Researcher: A phenylalanine stands out on a strand of this site, close to a loop bearing arginines. The target is an Ig-like domain of rat MAM domain-containing glycosylphosphatidylinositol anchor protein 2, and the binder is a 63-residue minibinder.

Target: PDPYHKDDNIQIGREVKISCQVEAVPSEELTFSWFKNGRPLRSSERMVITQTDPDVSPGTTNLDIIDLKFTDFGTYTCVASLKGGGISDISIDVNIS

Starting binder: MKFKSKEEAKEYFREKLKERLEREGIPVEEIPEEDLEYYAELMLKKGISAEILVRIYAKYYNN

Structure prediction before any mutation:
Amino acid sequence: PDPYHKDDNIQIGREVKISCQVEAVPSEELTFSWFKNGRPLRSSERMVITQTDPDVSPGTTNLDIIDLKFTDFGTYTCVASLKGGGISDISIDVNIS
Amino acid sequence: MKFKSKEEAKEYFREKLKERLEREGIPVEEIPEEDLEYYAELMLKKGISAEILVRIYAKYYNN
């Protein structure tokens, strides 16, 4: 809601972490996929996808963007899927600007 | 839904995307093979529904 983000976490050249947590049972059956502006995001030297220790934060996936560039700005989407198909897929959007 | 091959998944994704775009009045042009491959792999390997993947791709298609 705040339209002024010019100093708000603008960290060109630094590392940025985006987290996505989904409350689903059973959380160990969740799988995650990340997207940027609607395209699948691939792991790379600068884009590291991890999952937080379930004992610390169950159902949590993280995207670390290393050496942030202006071209990394956009909408990042985290999709959580349950393998058994008992719950519909869930998507969460996060803007970086 | 479970697919027997990557090609089956790619064709299913293409069909569902076409249905959605036609419903929204958007002409469907050539879909990059790279995109079909990526989305098909997500459906095969991670079991993500075609419905949500089509929604995500269609949002990109309009942006």

Modeller: All structures and outcomes here are computed, and none is measured. Each design is compared with the template, the best design so far.

Researcher: What does L42D do, in the binder's second helix?

Modeller: The starting binder has no reliable pose, so L42 has no contacts to describe. The edit is favored by the calculation and gives us a new template. D42 hydrogen-bonds to target S33, suggesting that a polar acceptor suits this spot better than leucine.

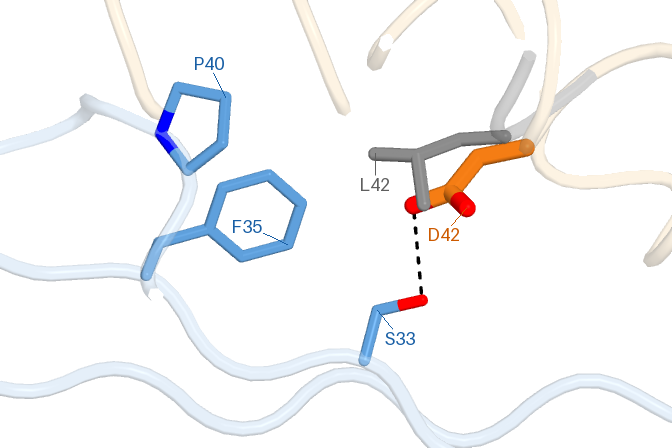
Binder edit L42D near target S33, F35 and P40, with the old side chain gray, the new one orange and target residues blue. Throughout, dashed lines are the polar contacts of just the one model drawn; a bond that most other predictions lack is treated as absent in the text.

Researcher: And K46F, further along that helix?

Modeller: K46 rests against target T31 and hydrogen-bonds to target S33 and the F32 backbone. The variant is a far poorer predicted binder, with no dependable pose. Phenylalanine cannot donate those hydrogen bonds, which may be why.

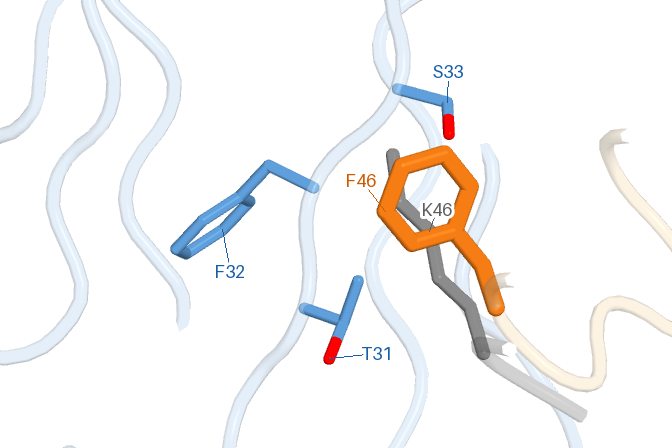
Binder edit K46F with target T31, F32 and S33.

Researcher: How does Y39M fare, also in the second helix?

Modeller: Y39 lies against target F35 and P40 and hydrogen-bonds to the target G38 backbone. The edit is predicted to be neutral, and the template stays. M39 only grazes P40, but binder Y38 gains a hydrogen bond to the target L41 backbone, perhaps compensating.

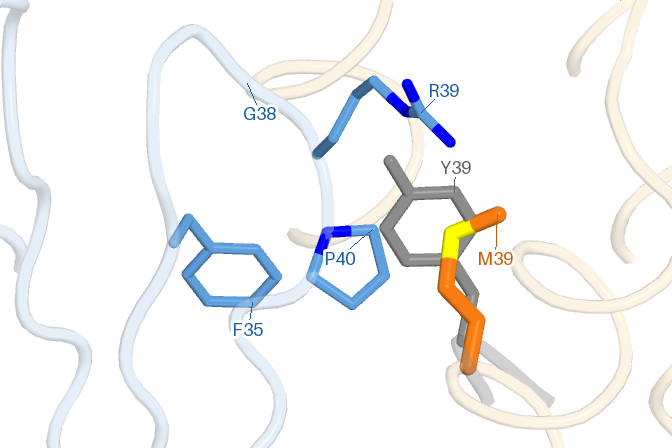
Binder edit Y39M with target F35, G38, R39 and P40.

Researcher: What about D35E, in the same helix?

Modeller: D35 forms salt bridges with target R39 and R42 and touches target P40. The calculation disfavors the edit. E35 keeps the bridge to R39 but loses R42 and P40. The charge is unchanged, so the shorter reach of aspartate probably fits this loop better.

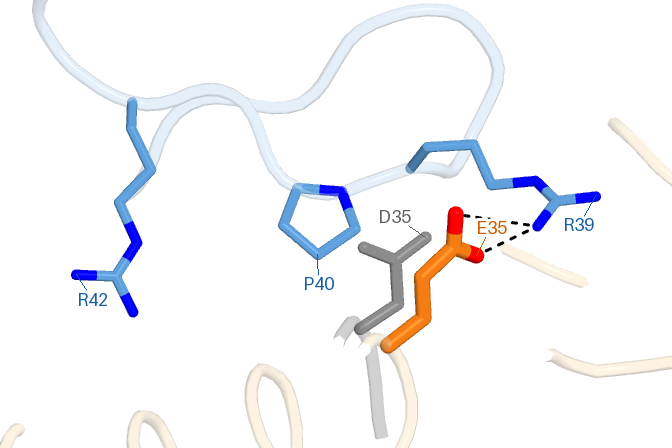
Binder edit D35E with target R39, P40 and R42.

Researcher: What happens with K46E?

Modeller: This again replaces the lysine that meets target T31, F32 and S33. The design is far inferior by the score and has no trustworthy pose. Glutamate is long and polar, but it cannot donate a hydrogen bond to a backbone carbonyl, as lysine likely does here.

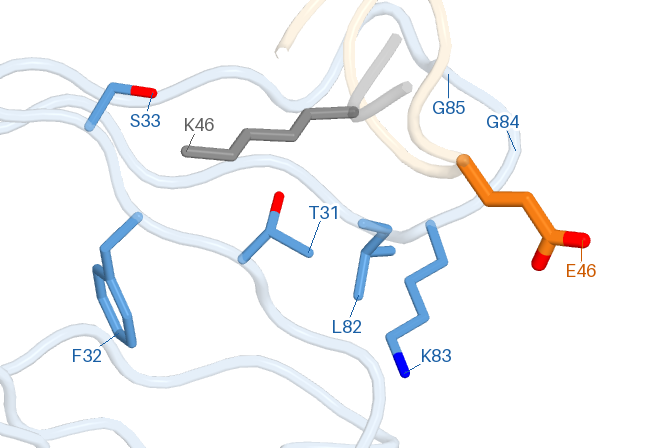
Binder edit K46E laid onto the template's pose, with target T31, F32, S33, L82, K83, G84 and G85.

Researcher: How about Y57D, in the binder's third helix?

Modeller: Y57 just brushes target G38. The edit is predicted to be strongly deleterious, leaving the binder without a settled pose. So light a contact does not explain that. The ring may instead support the binder's own fold.

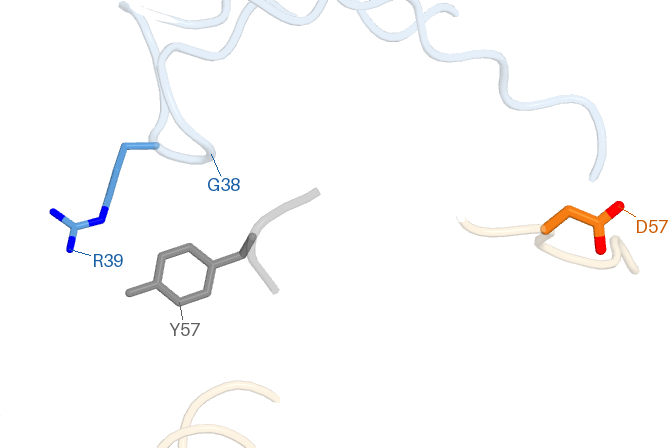
Binder edit Y57D laid onto the template's pose, with target G38 and R39.

Researcher: And K46Y together with Y57P?

Modeller: K46 engages the target strand from T31 to S33, while Y57 skims target G38. The pair is strongly disfavored by the calculation, and no reliable pose emerges. Tyrosine lacks lysine's flexible, charged tip and proline tends to break helices, so either edit could be responsible.

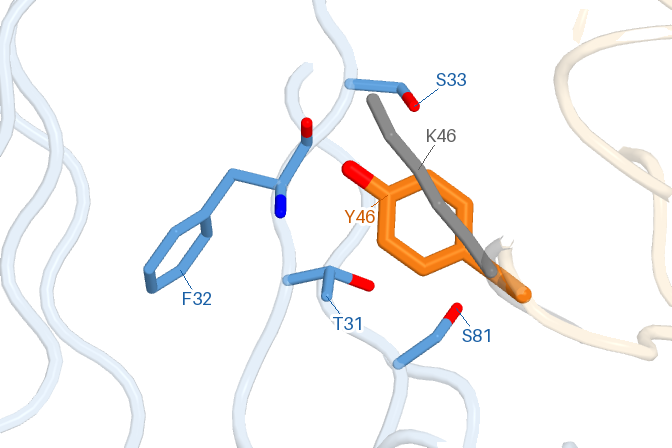
Binder edit K46Y laid onto the template's pose, with target T31, F32, S33 and S81.

Researcher: What does I56F do, in the third helix?

Modeller: I56 nestles against target F35, G38 and T77. The variant is a much poorer predicted binder and cannot be placed with confidence. Both side chains are hydrophobic, so the likely problem is shape, with too little room for a rigid ring.

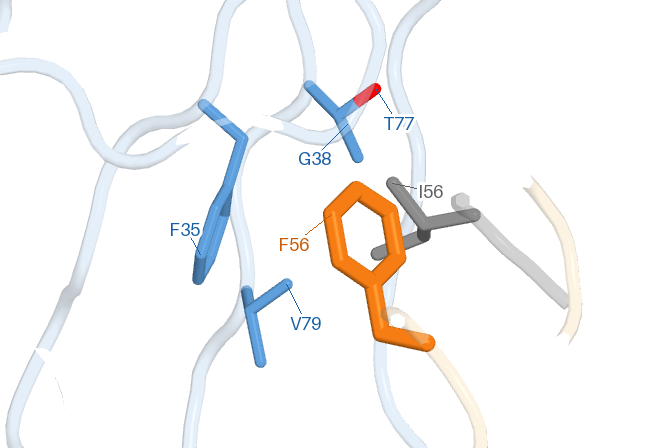
Binder edit I56F with target F35, G38, T77 and V79.

Researcher: And I52A, a turn earlier?

Modeller: I52 covers target V79, D89 and S91. The design is about level by the score, so the template stands. A52 touches only D89, and binder K46 loses its bond to target S33. However, binder I56 now reaches target V79 and binder I48 reaches target F35, so neighbors seem to make up the packing.

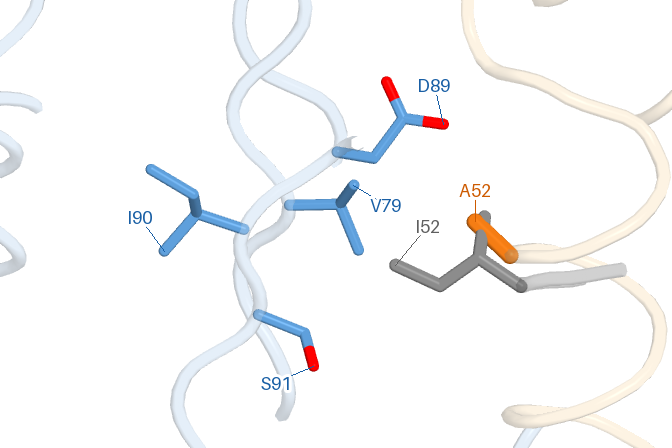
Binder edit I52A with target V79, D89, I90 and S91.

Researcher: How does Y39L compare?

Modeller: It replaces the tyrosine that meets target F35, P40 and the G38 backbone. The calculation has no real preference, and the edit is not kept. L39 still packs against F35 and P40. Binder Y38 gains a hydrogen bond to the target L41 backbone, and the binder G47 backbone gains one to target S81, while binder D35 loses target R42. These changes may roughly cancel.

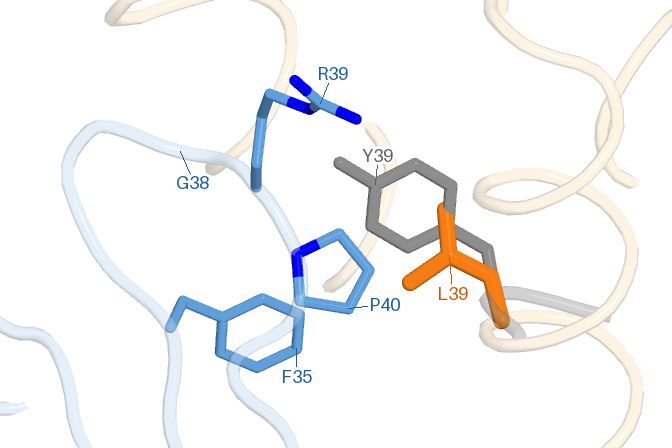
Binder edit Y39L with target F35, G38, R39 and P40.

Researcher: What about Y57Q?

Modeller: Y57 has only its glancing contact with target G38. The edit is predicted to be highly deleterious, with no convincing pose. Glutamine is uncharged and comfortable in helices, so losing the tyrosine looks like the common problem at this position, though the contacts do not show why.

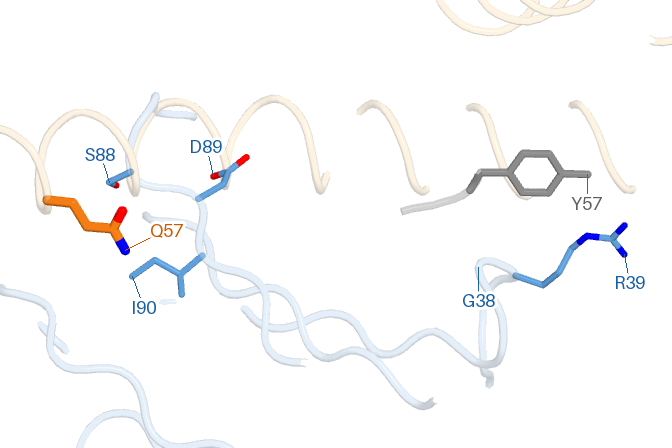
Binder edit Y57Q laid onto the template's pose, with target G38, R39, S88, D89 and I90.

Researcher: How does D42T fare?

Modeller: D42 holds the hydrogen bond to target S33. The variant is inferior by the score. T42 makes only faint contact with target S33, F35 and P40. Binder D35 also loses its bridge to target R42, and binder K46 its packing against target T31. Polarity alone seems insufficient, and the carboxylate may help seat the whole helix.

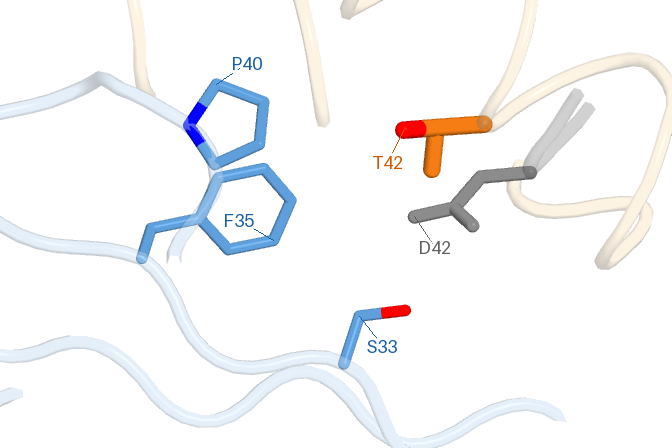
Binder edit D42T with target S33, F35 and P40.

Researcher: And D35T?

Modeller: D35 pairs with target R39 and R42 beside target P40. The calculation strongly disfavors this edit and finds no dependable pose. Threonine cannot form salt bridges. Taken with the milder setback from glutamate, this suggests that charge matters most here and length refines the fit.

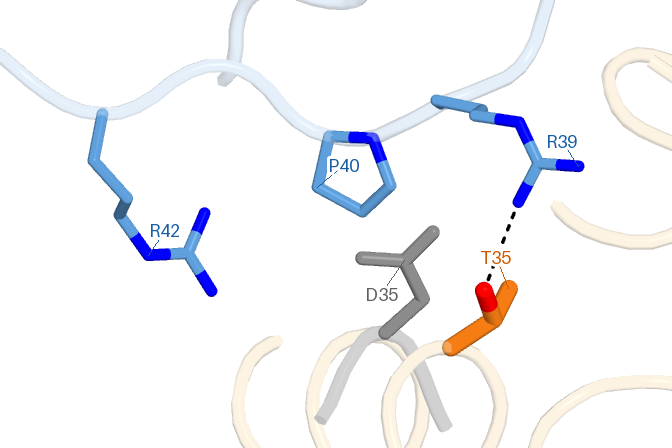
Binder edit D35T with target R39, P40 and R42.

Researcher: What does L53F do, in the third helix?

Modeller: L53 leans on target F35. The design is a far poorer predicted binder, and its placement becomes uncertain. Aromatic rings can stack well, but a larger side chain here probably crowds F35 or the binder's own core.

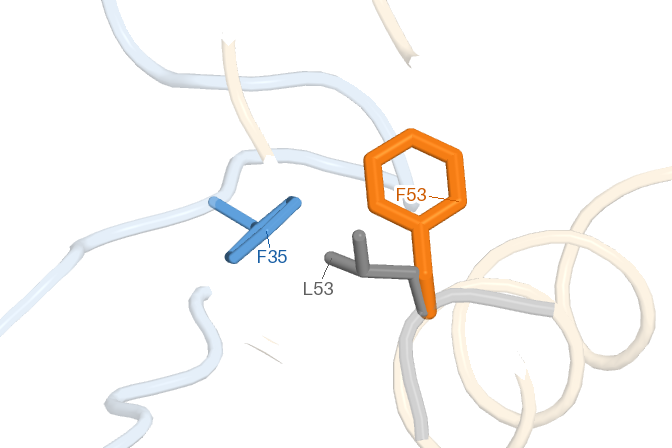
Binder edit L53F with target F35.

Researcher: What about Y39V combined with N62K?

Modeller: Y39 contacts target F35, P40 and the G38 backbone, while N62, in the binder's tail, has no lasting target contact. The pair is predicted to be strongly beneficial, and both edits enter the template. V39 packs against F35 and P40, and K62 still has no steady partner. Binder E34 gains a salt bridge to target R39, and binder I48 reaches target F35. Binder K46 loses its bond to target S33, and binder Y60 leaves target T75. Compact valine may let the helix settle better than methionine or leucine does, but neither edit can be credited alone.

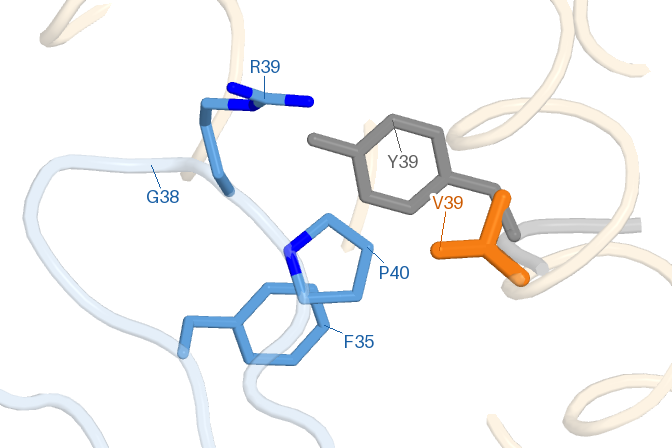
Binder edit Y39V with target F35, G38, R39 and P40.

Researcher: And E29R, in the loop before the second helix?

Modeller: E29 makes no sustained contact with the target. The variant is superior by the score and becomes the template. R29 makes none either, so any effect appears indirect. Target R42 gains salt bridges from binder E41 and D42 and a hydrogen bond from the binder Y38 backbone. Binder E34 loses target R39, and binder V39 and I48 lose target F35. The tighter hold on R42 may outweigh those losses, though the contacts do not explain how the edit causes it.

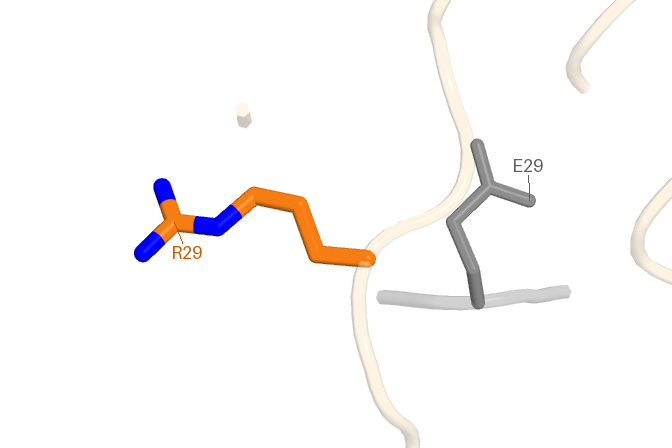
Binder edit E29R, with no target residue close enough to draw.

Researcher: How about I48D, in the loop between the second and third helices?

Modeller: I48 sits against target V79. The edit is heavily disfavored by the calculation. D48 finds no steady partner, and target R42 trades binder E41 and the Y38 backbone for binder D35 and the E34 backbone. Binder V39 also slips off target P40. A charge facing a hydrophobic valine likely unsettles the interface.

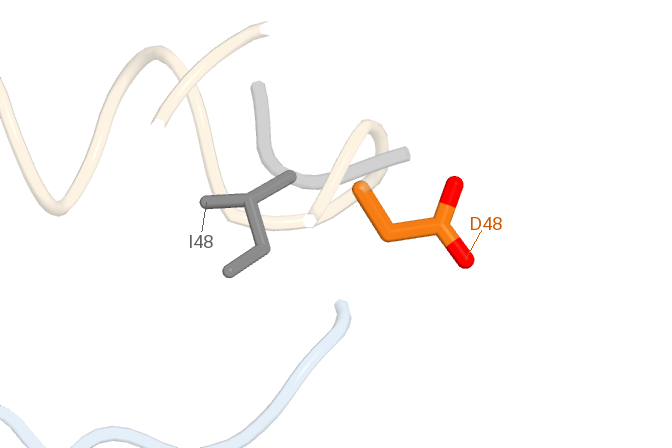
Binder edit I48D, with the old binder laid onto the new pose and no target residue close enough to draw.

Researcher: What happens with Y38F, in the second helix?

Modeller: Y38 lies along target P40 and R42, and its backbone hydrogen-bonds to R42. The edit is predicted to be neutral and is not carried forward. F38 packs against target F35, P40, L41 and R42. Binder E34 regains target R39, while binder V39 loses target P40 and binder D42 loses target R42. The hydroxyl appears dispensable.

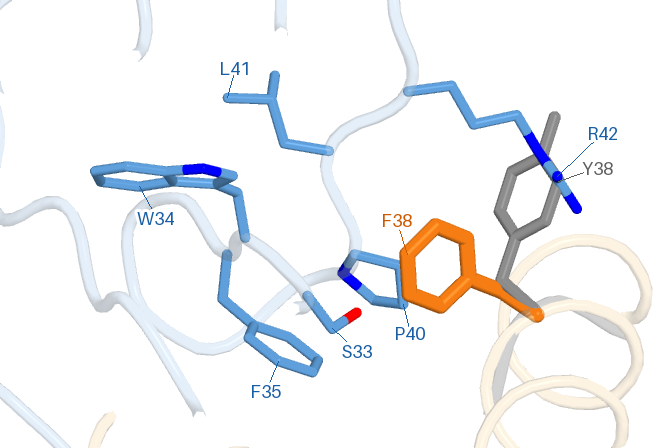
Binder edit Y38F with target S33, W34, F35, P40, L41 and R42.

Researcher: And I52G?

Modeller: In this template, I52 spans target V79, D89, I90 and S91. The design is far inferior by the score. G52 scarcely reaches D89, although binder R55 gains a hydrogen bond to target S91. Alanine is tolerated in the earlier template, so glycine may go too far by removing the remaining methyl group and loosening the helix.

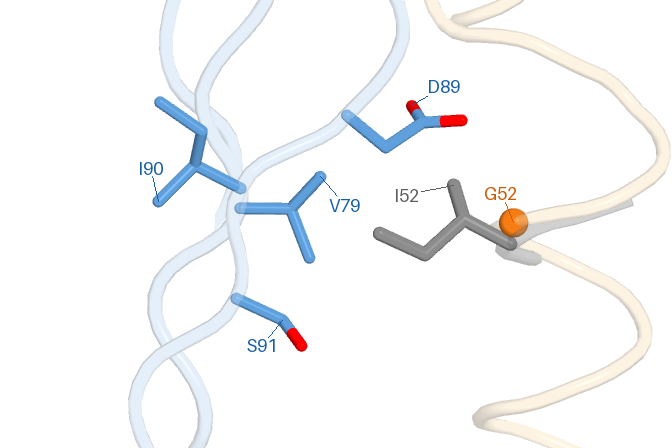
Binder edit I52G with target V79, D89, I90 and S91.

Researcher: Which design comes out best overall?

Modeller: The one carrying L42D, Y39V, N62K and E29R. It is a far better predicted binder than the start, and its modelled interface is confident.

Final binder: MKFKSKEEAKEYFREKLKERLEREGIPVREIPEEDLEYVAEDMLKKGISAEILVRIYAKYYKN

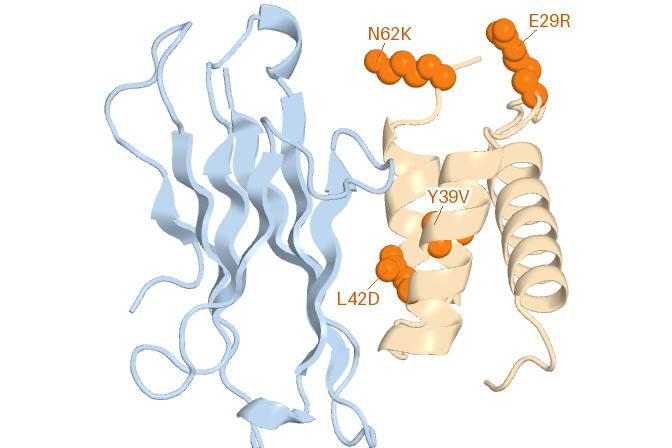
The final complex, with the target pale blue, the binder pale orange and side chains that differ from the start as orange spheres.

Researcher: What does this target want from a binder?

Modeller: The predictions favor a hydrophobic center with polar anchors around it. Binder L53 and I56 cover target F35, while binder I48 and I52 cover target V79. These positions suit aliphatic side chains. Avoid phenylalanine at 53 or 56, aspartate at 48 and glycine at 52, where alanine appears tolerable.

The target's R39 and R42 call for acids, supplied by binder D35, E41 and D42, with D42 also bonding to target S33. Aspartate is favored over glutamate or threonine at binder 35, and over leucine or threonine at 42. Against target P40, binder 38 accepts tyrosine or phenylalanine, and 39 accepts several hydrophobic side chains, with valine favored in the company of K62.

Keep binder K46 for the target strand at T31 and F32, avoiding a ring or an acid there. Keep binder Y57 too, which packs against target R39 and P40 in the final model. Binder G47, S49 and K59 add polar links to target S81, D89 and D93 respectively, and binder Y60 rests on target N37, G38 and T75, though no edit tests these positions. Away from the interface, the predictions favor arginine over glutamate at binder 29.